The target is a DUF6855 domain-containing protein from Gammaproteobacteria.

Target sequence: MPIQTPTGTPFQYFINSEEAAIVIVTQNENRHDYQLSALVDLYQWLRNDCQGEWVYLGTKREQEEADPNTVEIWARSPNNPVNGFYGLTPGRRGQFATYIPSILEHMGVVEIEHNARNNRVRAIIR

Starting minibinder sequence: QKKLEIEEEIEVEVEVEEEDGKVKMKLKFKSKLKVKDSKGNIYEKEDTVELELSHGDPLSKEDLEALKKEHEKKKKFIEEIEKQ

Computed backbone of the complex, before any changes:
Amino acid sequence: MPIQTPTGTPFQYFINSEEAAIVIVTQNENRHDYQLSALVDLYQWLRNDCQGEWVYLGTKREQEEADPNTVEIWARSPNNPVNGFYGLTPGRRGQFATYIPSILEHMGVVEIEHNARNNRVRAIIR
Amino acid sequence: QKKLEIEEEIEVEVEVEEEDGKVKMKLKFKSKLKVKDSKGNIYEKEDTVELELSHGDPLSKEDLEALKKEHEKKKKFIEEIEKQ
């Protein structure tokens, strides 16, 4: 079954073993790919650094400036575990906050709001 | 003619562990590959690949090889059907 973005747009993903990447395929067949490590890195940041509190997704394209205190800016921050963008394809390294949190939600480890805009995510802590 | 209908369904199970402030995710990917040929015959293959993602660590060589082998198994499965 396809996974949905926070606003309900379906997408599929698969794992590229040669690059250790998560590859996102949208209905328009655009490809985004992110380091596979993003799954554990984002979850740990949400769980431990954000202490399970709600964090805005803040989705932006690569060329757009990401807002402070969002998942999107974290995913391109020099202070994250990969010291920069998790996205791997130049020109398409953004929109991290749309796809990676949605995969974590599908995995059952985060909660995501599903409003028309300004959605937030938080880790599910046990 | 190669009129194979190929569908793949992937389910993921996650087990989260934390030790000394480091999170580990054990991911179990269950793949159900279904191939339907032009004659209506249905071929199914189910595989499971387990990965361990540890915060701050690269994916192990063993896990990378397991992913590569699984990819190759799927390709061979489809190729054998195409030869029928």
């Amino acid at each position: 079954m396809p996974i949905q973005t926070p606003t309900g747009t379906p997408f599929q993903y698969f794992i590229n073993s040669e690059e250790a990447a998560i590859v996102i395929v949208t209905q328009n067949e655009n490809r985004h790919d992110y380091q596979l490590s993003a799954l554990v890195d984002l979850y740990q940041w949400l769980r431990n650094d954000c202490q399970g509190e709600w964090v805005y997704l803040g989705t932006k394209r690569e060329q757009e400036e990401a807002d402070p205190n969002t998942v999107e800016i974290w995913a391109r921050s020099p202070n994250n575990p990969v010291n920069g963008f998790y996205g791997l394809t130049p020109g398409r390294r953004g929109q991290f906050a749309t796809y990676i949190p949605s995969i974590l939600e599908h995995m059952g480890v985060v909660e995501i709001e599903h409003n028309a805009r300004n959605n937030r995510v938080r880790a599910i802590i046990r | 003619q190669k009129k194979l209908e190929i569908e793949e369904e992937i389910e993921v199970e996650v087990e989260v562990e934390e030790e000394d402030g480091k999170v580990k995710m054990k991911l179990k990917f269950k793949s159900k590959l279904k191939v339907k040929d032009s004659k209506g015959n249905i071929y199914e293959k189910e595989d499971t690949v387990e990965l361990e993602l540890s915060h701050g660590d690269p994916l192990s060589k063993e896990d990378l090889e397991a992913l590569k082998k699984e990819h190759e198994k799927k390709k061979k499965f489809i190729e054998e059907i195409e030869k029928q």

All structures and binding effects described here are computed, and would take experiments to confirm.

Problem. In the binder's third strand, L51 grazes target L36, while L53 rests against target L36, L39 and V40. Does L51Q+L53A raise, lower or preserve predicted binding?

Solution. It lowers it sharply. The candidate cannot be placed reliably on the target, so its contacts are unknown. Losing two leucines probably leaves too little nonpolar surface for this hydrophobic patch. The starting design remains the template, the best design so far, on which each candidate is built.

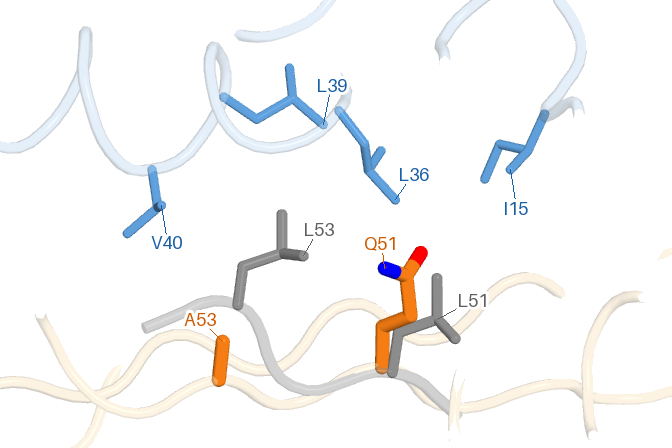
L51Q+L53A is laid onto the earlier pose near target I15, L36, L39 and V40, with old side chains gray, new ones orange and target residues blue. Throughout, dashed lines are the polar contacts of just the one model drawn; the description keeps to bonds found in a majority of the models.

Problem. True or false: L51R alone, replacing the leucine that brushes target L36, would favor predicted binding relative to the template.

Solution. False; it is expected to disfavor binding strongly. Again no dependable complex emerges. Both candidates that make position 51 polar fare badly, suggesting that even this light contact needs nonpolar chemistry.

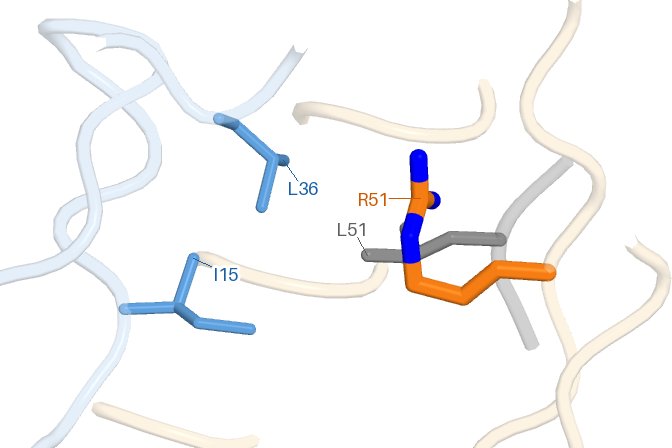
L51R is shown with target I15 and L36.

Problem. Binder loop residue H55 lies against target D41, Q44 and P81 and hydrogen-bonds to Q44, while nearby P58 has no consistent partner. How would you rate H55Y+P58G?

Solution. Beneficial, by prediction, and this candidate becomes the template. Y55 keeps the same neighbors without the hydrogen bond, and G58 skims target S37. The binder's G56 backbone now bonds to target D41 and its L59 meets target A20 and L36, although its L53 leaves L36 and L39. A more flexible loop may settle better around the larger ring, but neither replacement can be credited alone.

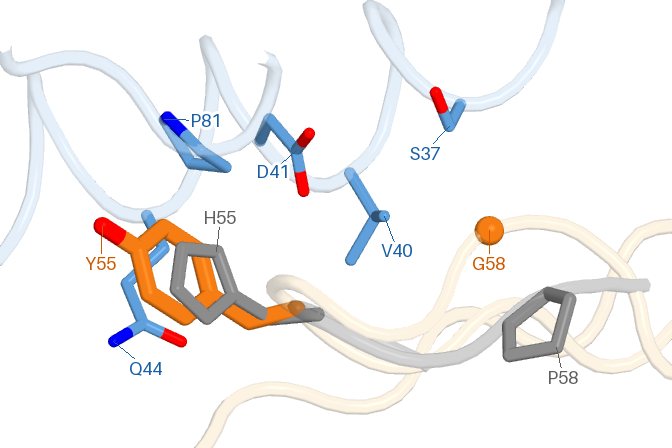
H55Y+P58G is shown with target S37, V40, D41, Q44 and P81.

Problem. Binder L53 now leans on target V40, and H71 in the binder's helix just reaches target S17. Does the L53I+H71A candidate lose predicted affinity?

Solution. No, it gains predicted affinity, and both replacements enter the template. I53 and A71 keep those same contacts, while binder V14 parts from target V109 and binder L59 from target A20. The contacts do not explain the gain, though isoleucine generally suits strands and alanine suits helices.

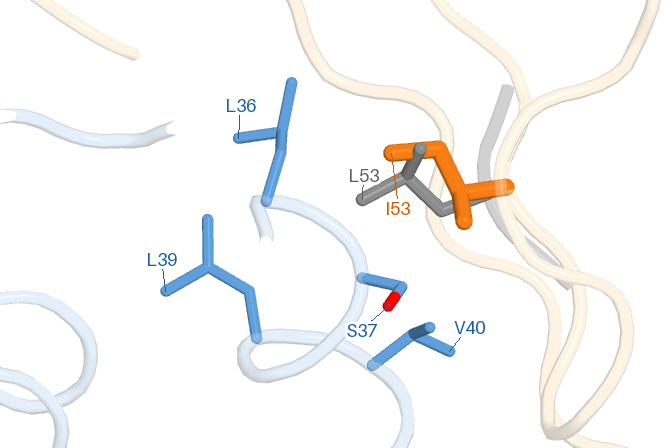
L53I is shown with target L36, S37, L39 and V40.

Problem. Binder I53 sits on target V40, and Y55 on target D41, Q44 and P81. Does restoring the original residues with I53L+Y55H raise, lower or preserve predicted binding?

Solution. It lowers it greatly, so the template stands. L53 recovers target L36 and L39, and H55 recovers its hydrogen bond to target Q44. Having more partners apparently matters less than how the side chains fit.

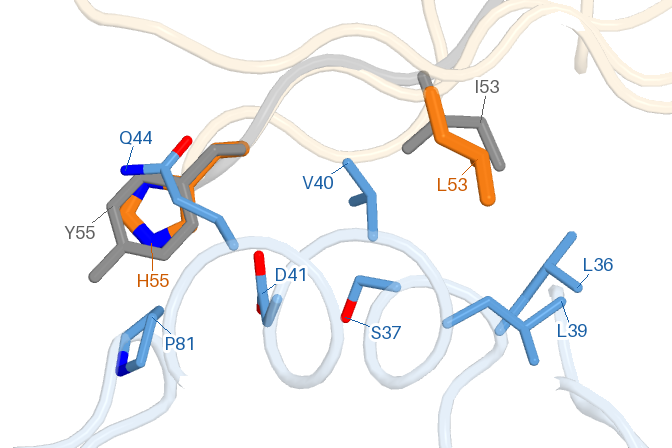
I53L+Y55H is shown with target L36, L39, V40, D41, Q44 and P81.

Problem. E8 in the binder's first strand lightly contacts target F14, and loop residue G58 skims target S37. True or false: E8D+G58F would favor predicted binding.

Solution. False; modelled binding is much weaker. The shorter D8 loses its contact, and F58 only grazes target Q35. Binder L67 gains target I15 but loses its backbone hydrogen bond to S17. A bulky loop residue may shift the binder, though the two effects cannot be separated.

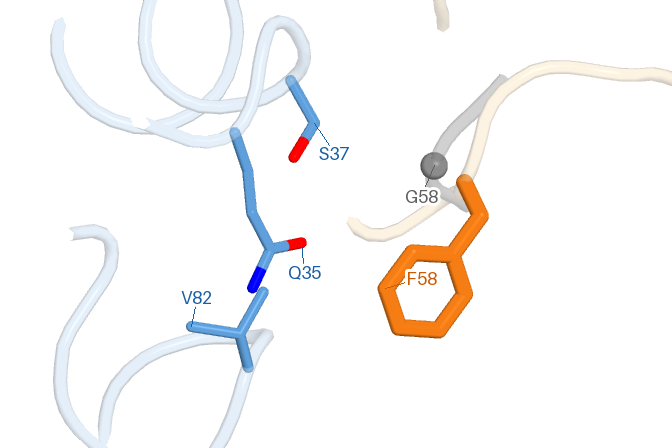
G58F is shown with target Q35, S37 and V82.

Problem. V14, in the binder's first strand, rests against target M107. How would you rate V14L?

Solution. Very harmful, the prediction says. L14 keeps M107 and adds target Y43, and some new contacts form elsewhere. However, binder V23 loses Y43 and its backbone hydrogen bond to target Q44, and binder M25 loses M107. The larger leucine seems to crowd its neighbors out of place.

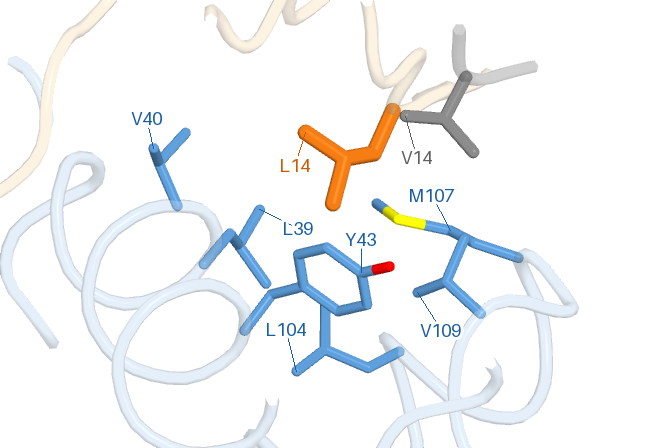
V14L is shown with target L39, V40, Y43, L104, M107 and V109.

Problem. The ring of binder Y55 lies across target D41, Q44 and P81. Does the Y55Q candidate lose predicted affinity?

Solution. Yes, a great deal. Q55 retains only Q44. Despite new contacts along the first strand, the backbone hydrogen bonds from binder G56 to target D41 and binder L67 to target S17 disappear. Flexible glutamine probably cannot brace the loop as a broad ring does.

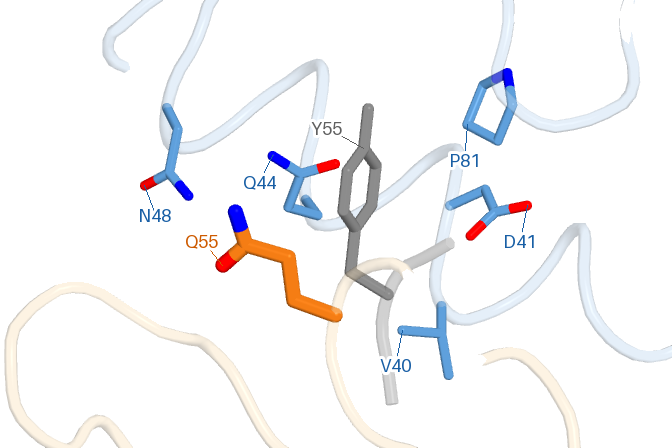
Y55Q is shown with target V40, D41, Q44, N48 and P81.

Problem. I42 in the binder's third strand makes no lasting contact with the target, whereas Y55 covers target D41, Q44 and P81. Does I42E+Y55H raise, lower or preserve predicted binding?

Solution. It lowers it, and the template is unchanged. E42 also finds no partner. H55 contacts and hydrogen-bonds to D41 and Q44 but misses P81. Polar bonds may be a poor substitute for tyrosine's larger surface, although I42E could share the blame.

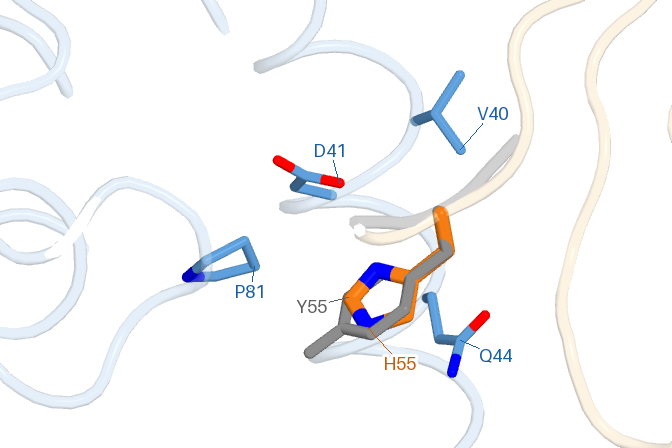
Y55H is shown with target V40, D41, Q44 and P81.

Problem. L67 in the binder's helix nestles against target S17 and shares a backbone hydrogen bond with it. True or false: L67Q would favor predicted binding.

Solution. False; computed binding falls steeply. Q67 still touches S17, but the hydrogen bond is gone. Binder K68 picks up target E18, while binder I10 loses target Y13 and F14, and binder M25 loses target M107. A polar amide likely sits poorly beside the target's nonpolar I15 and L36.

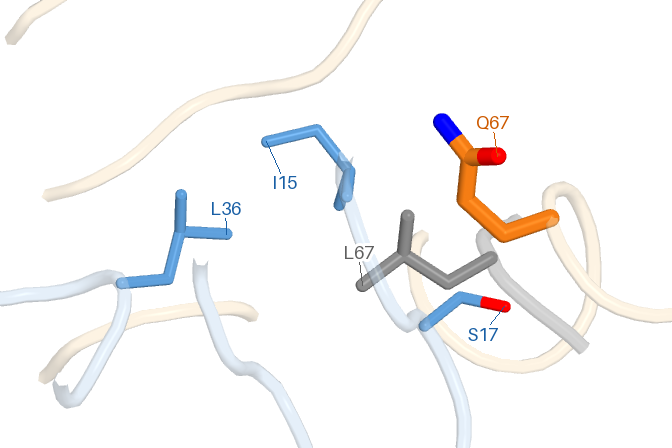
L67Q is shown with target I15, S17 and L36.

Problem. E70, also in the binder's helix, has no regular partner on the target. How would you rate E70F?

Solution. Beneficial, as modelled, and F70 joins the template. It only brushes target S17, but binder E8 now settles against target F14, and binder F29 against target Y13 and L36. The benefit may be indirect, with a nonpolar ring helping to organize the surrounding side chains.

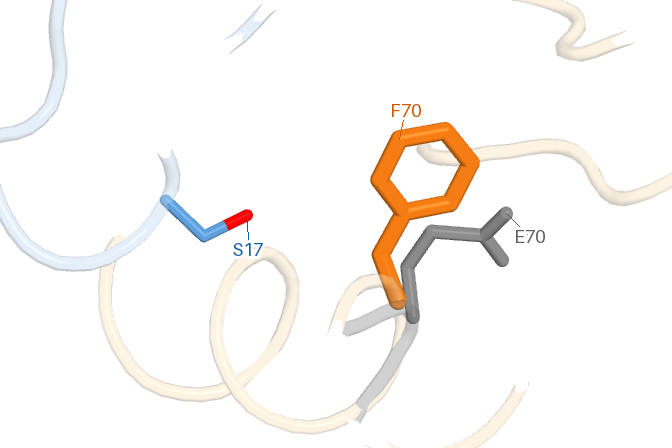
E70F is shown with target S17.

Problem. In the binder's second strand, V23 contacts target V40, Y43 and Q44, with a backbone hydrogen bond to Q44. Binder M25 lies among target L39, V40, Y43 and M107. Does V23I+M25Y lose predicted affinity?

Solution. Yes, the predicted loss is large. I23 merely grazes target R47, and Y25 keeps only V40 and Y43. Binder E18 loses its salt bridge to R47, and binder E8 and I10 leave target F14. Together, the larger side chains probably overfill a snug site.

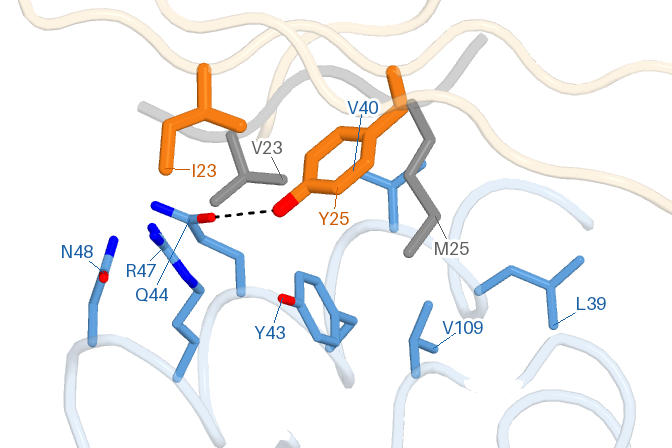
V23I+M25Y is shown with target L39, V40, Y43, Q44 and R47.

Problem. E18 in the binder's first strand lies along target R47, forms a salt bridge with it and hydrogen-bonds to target N48. In the loop, binder G56 has a backbone hydrogen bond to target D41. Does E18D+G56A raise, lower or preserve predicted binding?

Solution. It roughly preserves it, and the template is kept. D18 holds R47 and the salt bridge but loses N48. A56 keeps the backbone bond and adds target P81. Retaining the charge pair and backbone bond may be enough, although opposing effects could also cancel.

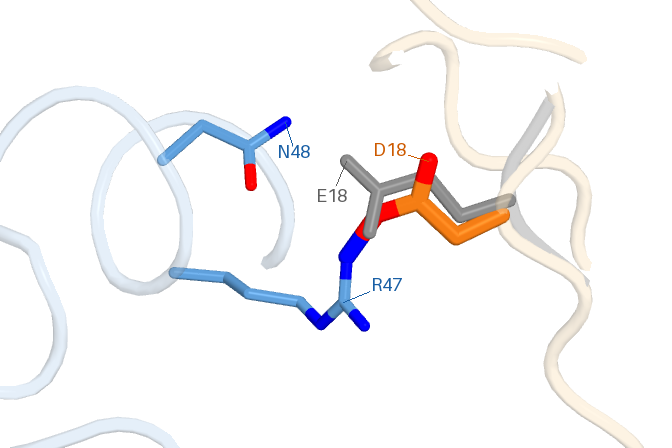
E18D is shown with target R47 and N48.

Problem. Binder L67 now contacts target S17, A20 and L36, with its backbone hydrogen bond to S17 intact. True or false: L67F would favor predicted binding.

Solution. False; binding is predicted to be far weaker. F67 touches target I15, S17 and L36 but gives up A20 and the hydrogen bond. Other binder residues gain contacts with A20 and L36, while contacts with target Y13, F14 and M107 are lost. Since glutamine also fares badly here, the site seems to need leucine's shape as well as its hydrophobicity.

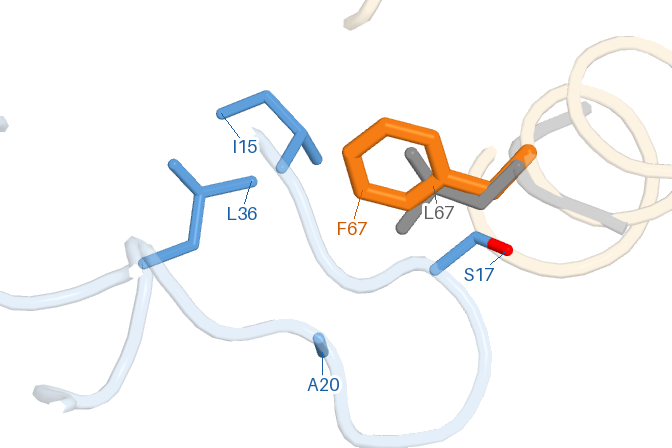
L67F is shown with target I15, S17, A20 and L36.

Problem. In the binder's third strand, I53 presses against target S37 and V40, and S54 lightly meets target V40 and D41. How would you rate I53M+S54P?

Solution. Strongly harmful to expected binding. M53 keeps only V40, and P54 skims target V40 and Q44. Some contacts appear elsewhere, but binder M25 loses target L39 and M107. Proline lacks a backbone NH and may distort the strand, though methionine could also contribute.

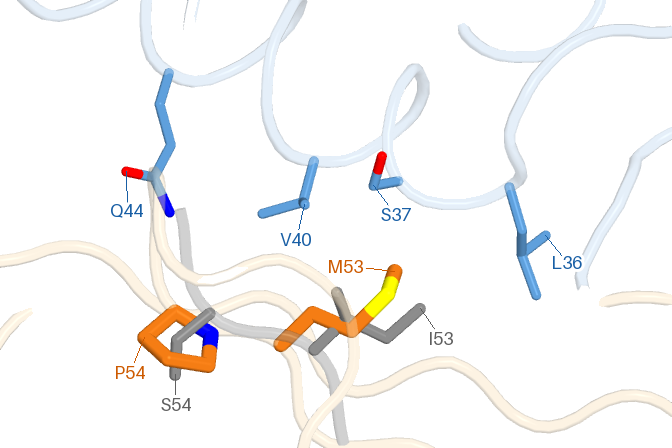
I53M+S54P is shown with target L36, S37, V40 and Q44.

Problem. The template's loop residue Y55 still spans target D41, Q44 and P81. Does the Y55D candidate lose predicted affinity?

Solution. Yes, by a wide margin. D55 touches only Q44. Binder V14 gains target V109, but binder M25 loses target L39 and M107, and binder E8 loses target F14. As with glutamine, the missing ring is the likely cause, perhaps compounded by repulsion from target D41.

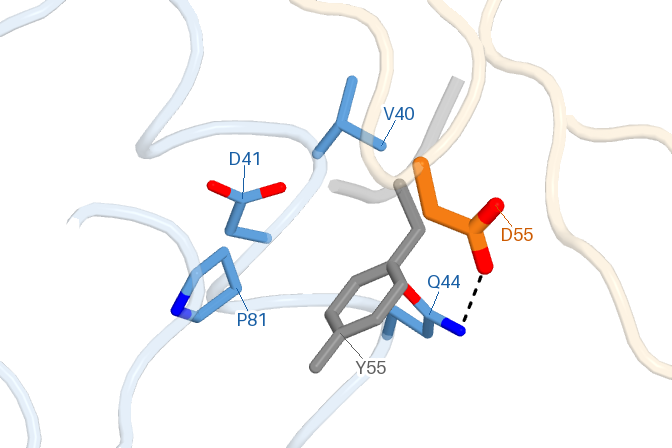
Y55D is shown with target V40, D41, Q44 and P81.

The best design overall carries L53I+H55Y+P58G+E70F+H71A. It is predicted to bind far better than the starting design, and its interface is modelled with confidence.

Final sequence: QKKLEIEEEIEVEVEVEEEDGKVKMKLKFKSKLKVKDSKGNIYEKEDTVELEISYGDGLSKEDLEALKKFAEKKKKFIEEIEKQ

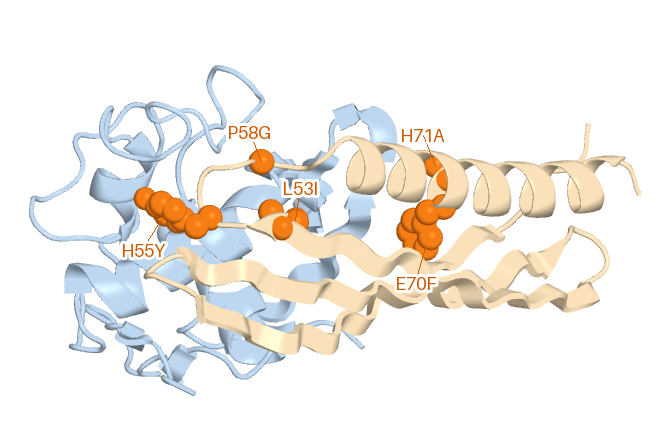
The final complex has the target in pale blue and the binder in pale orange, with side chains that differ from the start as orange spheres.

What, then, does this target want from a binder? The predictions favor a closely fitted nonpolar face. Binder V12, V14, V16, V23, M25 and L27 cover the patch formed by target L39, V40, Y43 and M107, with I53 alongside on target S37 and V40. Binder I10 and F29 meet target Y13 to I15. Tyrosine is preferred at binder position 55, against target D41, Q44 and P81, and leucine at 67, against target S17, A20 and L36. Phenylalanine helps at 70, while G58 and A71 arrive only as parts of favorable pairs.

Around that face, the favored designs keep an acidic residue at binder position 18 for target R47, along with backbone hydrogen bonds to target S17, D41 and Q44. The predictions argue against polar residues at binder positions 51 and 67, smaller polar residues at 55, and extra bulk at 14 or 67. On the less certain evidence of paired replacements, they also discourage enlarging 23 and 25, placing a large ring at 58, or putting proline at 54.